Fitting a minibinder to a Corynebacterium thioredoxin family protein

How can a small helical protein grip a surface where aromatic rings, backbone groups and charges of both signs lie side by side? The target, a thioredoxin family protein from Corynebacterium, poses this problem to an 80-residue minibinder. Nothing here was tested at the bench: all structures and effects on binding are computed.

Target sequence: MKQVELMVRATCGSCERVAAQIAPVVEQCGAQLTLVDVDASPSLNAEFGDRVPVVVIDGEEFACWEVDNADLAEALSE

Starting binder: NILVRLAEREDLAALLREAKALSEEAARNPSVPGKTKRSLYEIQARILRIMRSLGLLEGPYVEINREIMRVLNRATRAVR

In silico complex, binder last:
Amino acid sequence: MKQVELMVRATCGSCERVAAQIAPVVEQCGAQLTLVDVDASPSLNAEFGDRVPVVVIDGEEFACWEVDNADLAEALSE
Amino acid sequence: NILVRLAEREDLAALLREAKALSEEAARNPSVPGKTKRSLYEIQARILRIMRSLGLLEGPYVEINREIMRVLNRATRAVR
């Protein structure tokens, strides 16, 4: 089961948009979606904070700020 | 088209050209993907800061910026 992490910040409208956009695709592909607050960790903030939301699949960065749902479904179906 | 409208902003146009050049270099030289990928992440951050300062991440123009980021995300993922 693939693990999809969405790197987010509490004050981030686009994070809400992307979460809502990808949730049905992640569920349909049998993967798990977890929202990760980058402000909870200085290292996460340094790596992702300027680019949130960031989609990470099994620890590997997939997309930043916008996600093509077809590209996501393809990546989750391997 | 979306690229014509963005070409009127020299800072965005330069960043998109830099991203294109880095992606093309990585395709020719796969032995340095980590350096190229970090440079592309930095370009993503700079583009997003500019778009955010102009209010382009919300409202009626958001679809143009979504397409730009889809293209950039695909280019960044192609770097291995």

All substitutions are in the binder. Each mutant is built on and compared with the baseline, the best design so far.

1. What does p.Leu48Phe/p.Met51Leu/p.Leu57Met/p.Val62Ile do? Leu48, Leu57 and Val62 lie against the target's Trp65, Leu48 also meets the target's Arg51, and Met51 has no lasting contact. The mutant comes out behind in the prediction. No reliable complex emerges, perhaps because the packing around the tryptophan is disturbed.

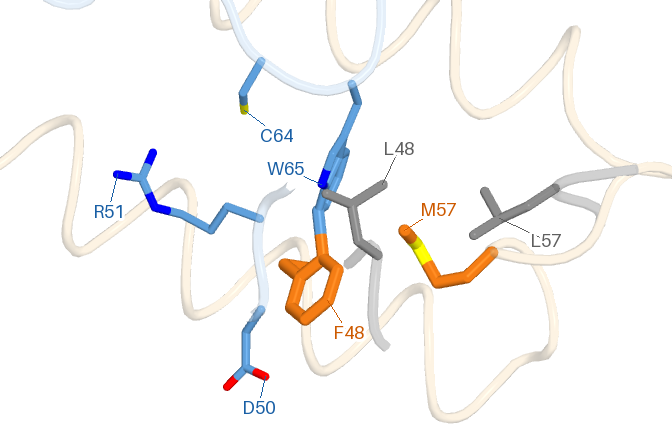
p.Leu48Phe and p.Leu57Met near the target's Arg51 and Trp65, with old side chains gray, new ones orange and target residues blue. Throughout, dashed lines are the polar contacts of just the one model drawn; the discussion ignores those that don't recur across predictions.

2. How does p.Gln44Tyr fare? Gln44, in helix 3, hydrogen-bonds to the target's Arg51 and touches its Cys64. The calculation disfavors the change. The binder's placement becomes uncertain; a rigid ring may not fit where the slender amide does.

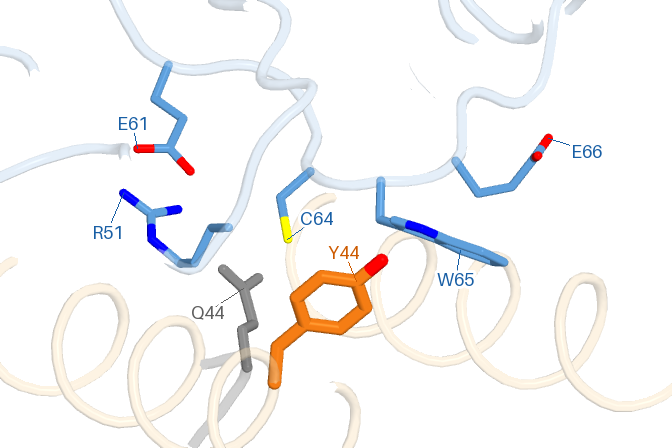
p.Gln44Tyr, overlaid on the earlier pose, near the target's Arg51 and Cys64.

3. What about p.Ala45Arg/p.Met69Leu/p.Arg77Asn? Ala45 touches the target's Arg51, and Met69 its Trp65. Arg77 pairs with the target's Asp71, rests on its Phe62 and hydrogen-bonds to that residue's backbone. This mutant falls behind in the prediction, with no dependable pose. Putting arginine beside arginine could hurt, as could losing Arg77's charge and reach.

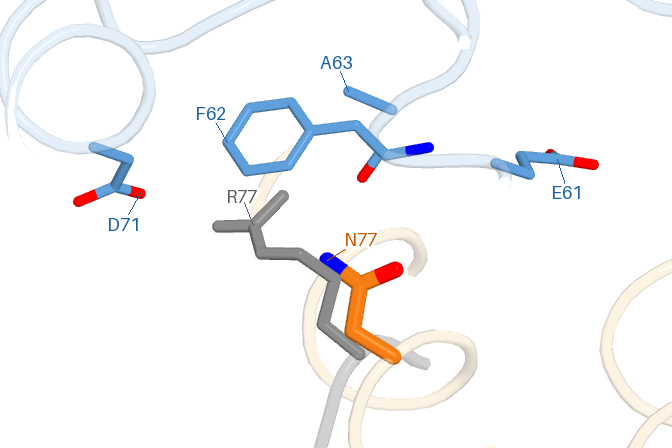
p.Arg77Asn, overlaid on the earlier pose, near the target's Phe62 and Asp71.

4. What follows from p.Glu10Gly/p.Tyr41Arg/p.Val62Glu/p.Asn65Thr? Tyr41 lies on the target's Glu61, Val62 and Asn65 touch its Trp65, and Glu10 has no regular partner. The mutant comes out ahead in the prediction and becomes the baseline. Arg41 forms a salt bridge with the target's Glu61, despite also lying against its positive Arg51. Glu62 pairs with the target's Arg17, and Thr65 keeps the tryptophan contact. The new charge pairs plausibly help, though no substitution is isolated.

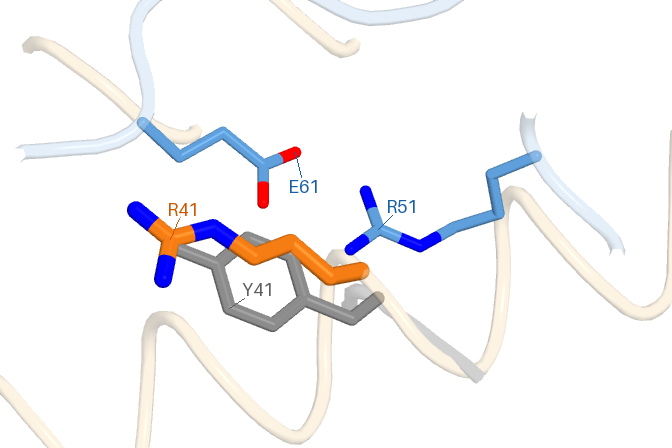
p.Tyr41Arg beside the target's Arg51 and Glu61.

5. How does p.Met69Phe compare? Met69, in helix 4, rests on the target's Trp65. The calculation favors the mutant, and it is kept. Phe69 covers both Cys64 and Trp65 of the target, so the broad ring probably fills this nonpolar patch better. Elsewhere, Gln44 gains a hydrogen bond to the target's Arg51, while Ala45 loses touch with that arginine and Arg49 loses its salt bridge to the target's Asp50.

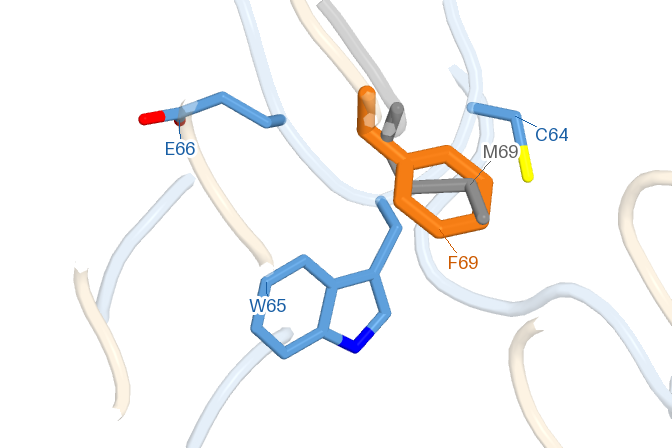
p.Met69Phe beside the target's Cys64 and Trp65.

6. What happens with p.Leu57Asn/p.Arg70Asn/p.Asn73Phe/p.Arg80Lys? Leu57 touches the target's Trp65, Arg70 pairs with its Glu66, and Arg80 has no stable contact. Asn73 sits against the target's Ala63 and hydrogen-bonds to the backbone of its Cys64 and Glu66. The prediction puts this mutant far behind. No credible pose remains, possibly because nonpolar packing, a salt bridge and backbone bonds are sacrificed together.

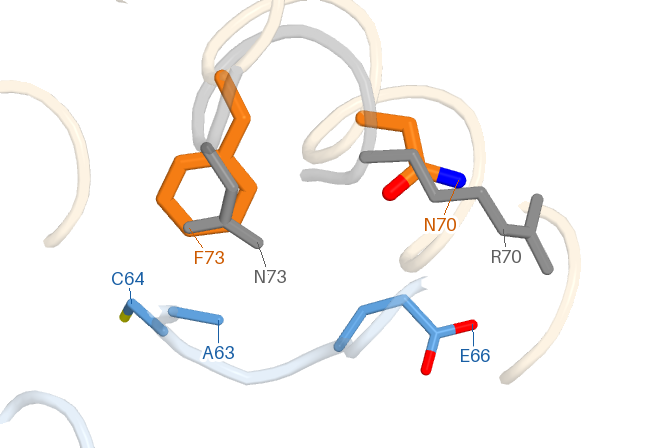
p.Asn73Phe and p.Arg70Asn, overlaid on the earlier pose, near the target's Ala63, Cys64 and Glu66.

7. What does p.Leu57Met do alone? Leu57 reaches the target's Trp65 from a loop. The substitution is disfavored by the calculation. Methionine touches the same ring, so the contacts do not explain the difference.

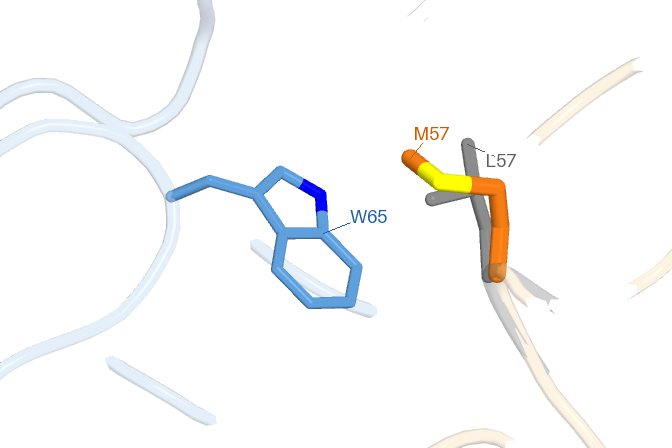
p.Leu57Met beside the target's Trp65.

8. And p.Leu48Phe alone? Leu48, in helix 3, lies against the target's Arg51 and Trp65. The mutant lands far behind in the prediction. The binder finds no reliable placement, suggesting that this space accommodates leucine but not a larger, flat ring. That may also account for mutant 1.

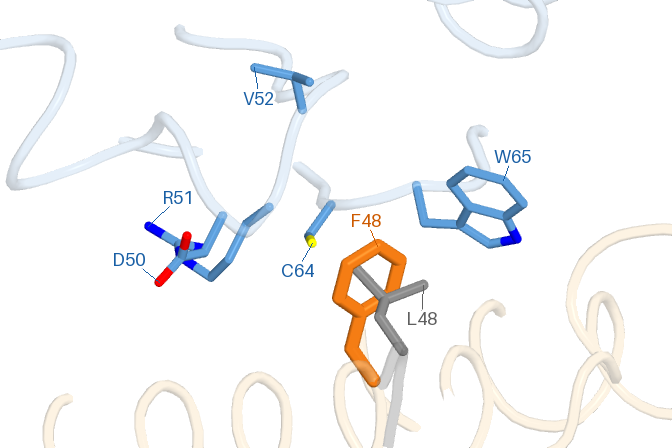
p.Leu48Phe near the target's Arg51 and Trp65.

9. Where does p.Arg41Asp/p.Gln44Arg/p.Glu62Phe stand? Arg41 pairs with the target's Glu61, Gln44 contacts its Arg51 and Cys64, and Glu62 pairs with its Arg17. The calculation disfavors the combination. Arg44 takes over the bridge to the target's Glu61 but sits near its Arg51, while Asp41 brings negative charge close to that glutamate. The binder's Phe62 touches the target's Arg17 and Trp65 without a salt bridge. Poorer charge matching is a likely cause.

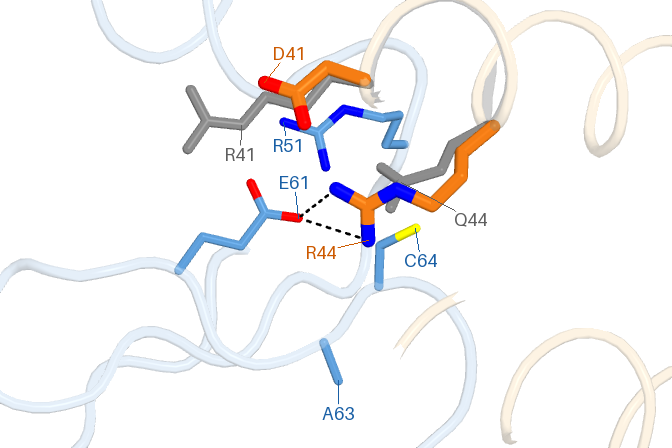
p.Gln44Arg and p.Arg41Asp near the target's Arg51 and Glu61.

10. What comes of p.Leu57Met/p.Glu63Asp/p.Val71Asp/p.Val79Ile? Only Leu57 consistently touches the target, at Trp65. The mutant comes out far behind in the prediction. Met57 keeps that contact and the others gain none, leaving the size of the drop unexplained. Replacing the nonpolar Val71 with a charged residue might destabilize helix 4.

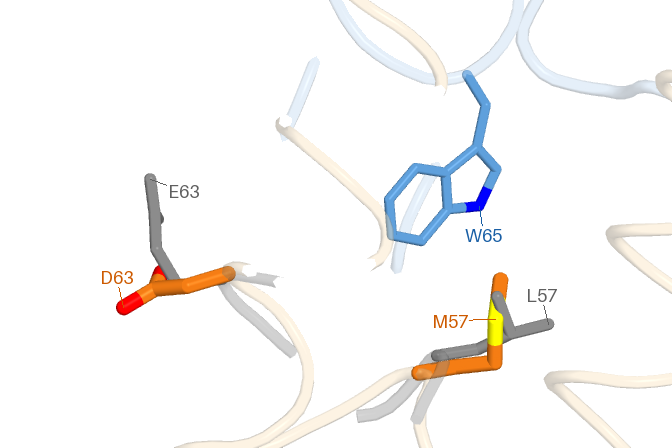
p.Leu57Met and p.Glu63Asp, with the target's Trp65.

11. Does p.Glu25Arg/p.Pro30Gly/p.Val79Ile matter? Glu25, in helix 2, and the loop residues Pro30 and Val79 have no lasting target contact. The calculation favors this mutant, making it the baseline. The new residues do not engage the target either, but Arg80 settles on the target's Phe62 and Arg41 loses its bridge to the target's Glu61. The benefit is presumably indirect.

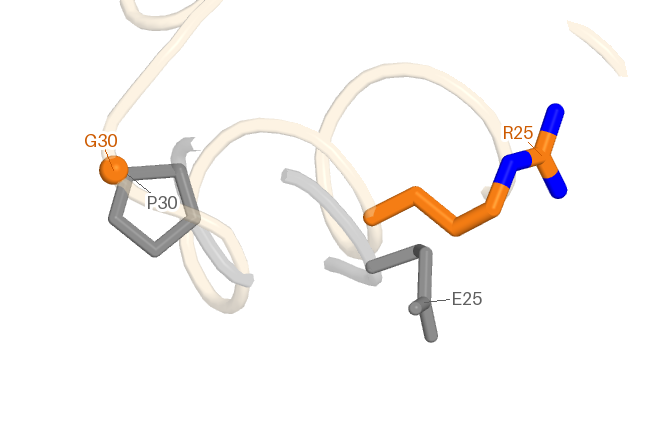
p.Glu25Arg and p.Pro30Gly, with no target residue close enough to draw.

12. What is the effect of p.Lys35Tyr? Lys35 sits in a loop without a regular target partner. The mutant moves ahead in the prediction and is carried forward. Tyr35 also lacks a partner, yet Arg41 regains its bridge to the target's Glu61 and Ala45 returns to its Arg51. Gln44 lets go of that arginine, and Arg80 of the target's Phe62. The loop may influence how helix 3 sits.

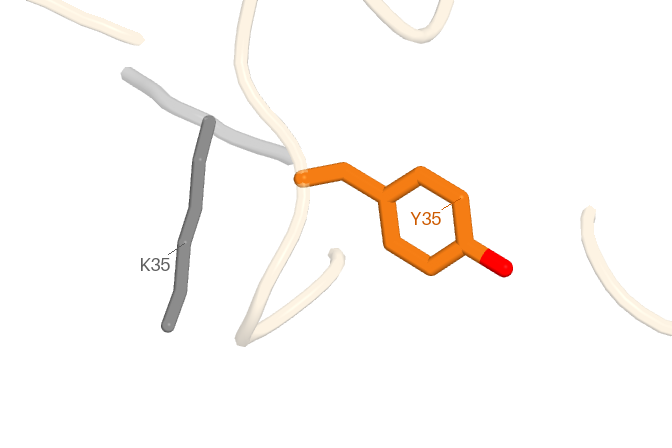
p.Lys35Tyr, with the old binder overlaid on the new pose and no target residue close enough to draw.

13. How does p.Leu57Met fare on this baseline? Leu57 still rests on the target's Trp65. The prediction is about level, so leucine stays. Methionine again keeps the contact; read with mutant 7, it seems to offer no advantage, and any cost may depend on the surrounding sequence.

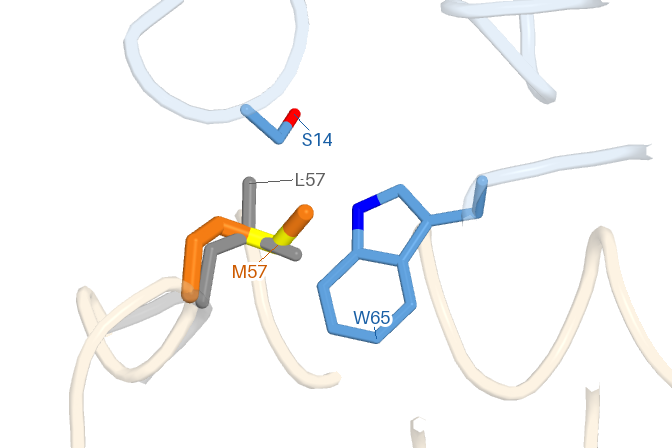
p.Leu57Met near the target's Ser14 and Trp65.

14. What does p.Glu63Asp do by itself? Glu63, in helix 4, makes no sustained target contact. The substitution is favored by the calculation and joins the baseline. Asp63 makes none either, but the binder's Arg66 gains a hydrogen bond to the target's Gln21, while Arg49 and Arg52 lose contacts with its Asp50. The shorter acid may help position Arg66. This result and mutant 11 strengthen the suspicion against p.Val71Asp in mutant 10.

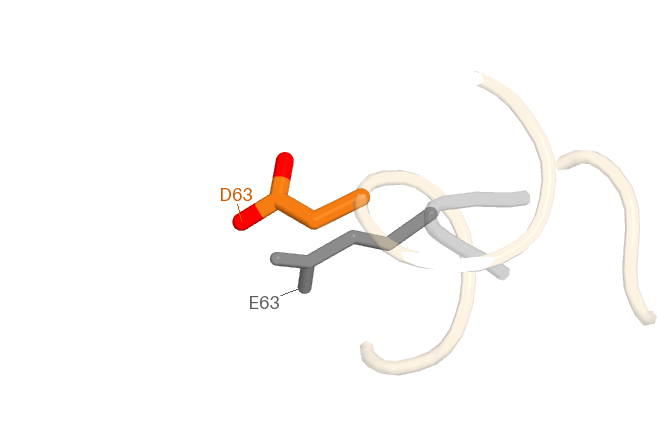
p.Glu63Asp, with no target residue close enough to draw.

15. What about p.Asn73Lys? Asn73 touches the target's Ala63 and bonds to the backbone of its Cys64 and Glu66. The calculation strongly disfavors the mutant, and no trustworthy pose results. A short amide can both donate and accept hydrogen bonds, whereas lysine is longer and only donates. Phenylalanine, in mutant 6, can do neither, so both probably break this backbone pairing.

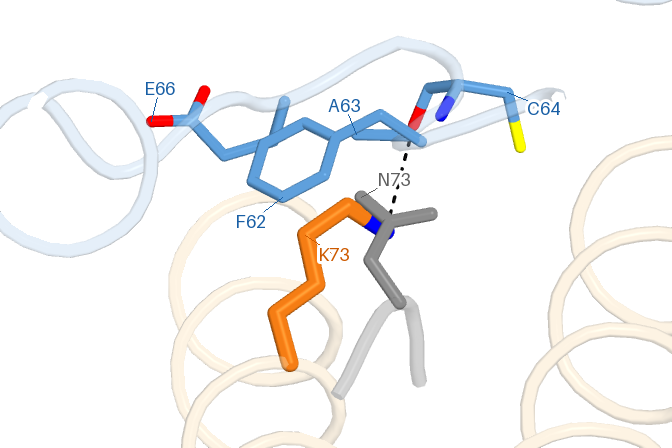
p.Asn73Lys near the target's Ala63, Cys64 and Glu66.

16. How does p.Glu18Leu compare? Glu18, in helix 2, has no persistent target contact. The mutant comes out behind in the prediction. Leu18 gains no partner, so the contacts offer no explanation.

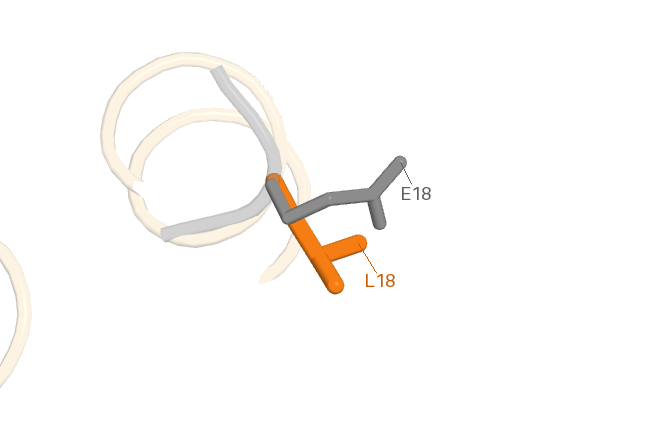
p.Glu18Leu, with no target residue close enough to draw.

The best design is mutant 14, which carries p.Glu10Gly/p.Glu25Arg/p.Pro30Gly/p.Lys35Tyr/p.Tyr41Arg/p.Val62Glu/p.Glu63Asp/p.Asn65Thr/p.Met69Phe/p.Val79Ile. It comes out far ahead of the start in the prediction, with a confidently modelled interface.

Final binder: NILVRLAERGDLAALLREAKALSERAARNGSVPGYTKRSLREIQARILRIMRSLGLLEGPYEDITREIFRVLNRATRAIR

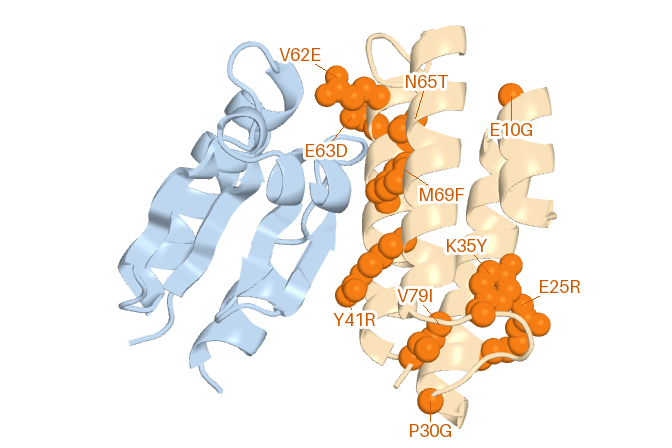
The final complex, with the target pale blue, the binder pale orange and side chains that differ from the start as orange spheres.

What, then, does this target want? The predictions favor a fitted, largely nonpolar cover for its Trp65, made of the binder's Leu48, Leu57, Thr65 and Phe69, with an aromatic ring at 69 but not at 48. They favor a short amide at binder position 73 to pair with the target's backbone, and slender Gln44 and small Ala45 beside its Cys64 and Arg51.

Around this center, the favored designs match charges, although these pairs were never tested singly. The binder's Arg41 meets the target's Glu61, and its Glu62 meets the target's Arg17. Binder arginines 66, 70, 74 and 77 serve the target's acidic Glu66, Asp68 and Asp71. Residues outside the contact surface also count, with Tyr35 and Asp63 each favored alone.

The calculations argue against phenylalanine at 48, tyrosine at 44, lysine at 73 and leucine at 18, and give no reason to use methionine at 57. More tentatively, they discourage an acid at binder position 41 or 71 and further positive charge beside the target's Arg51.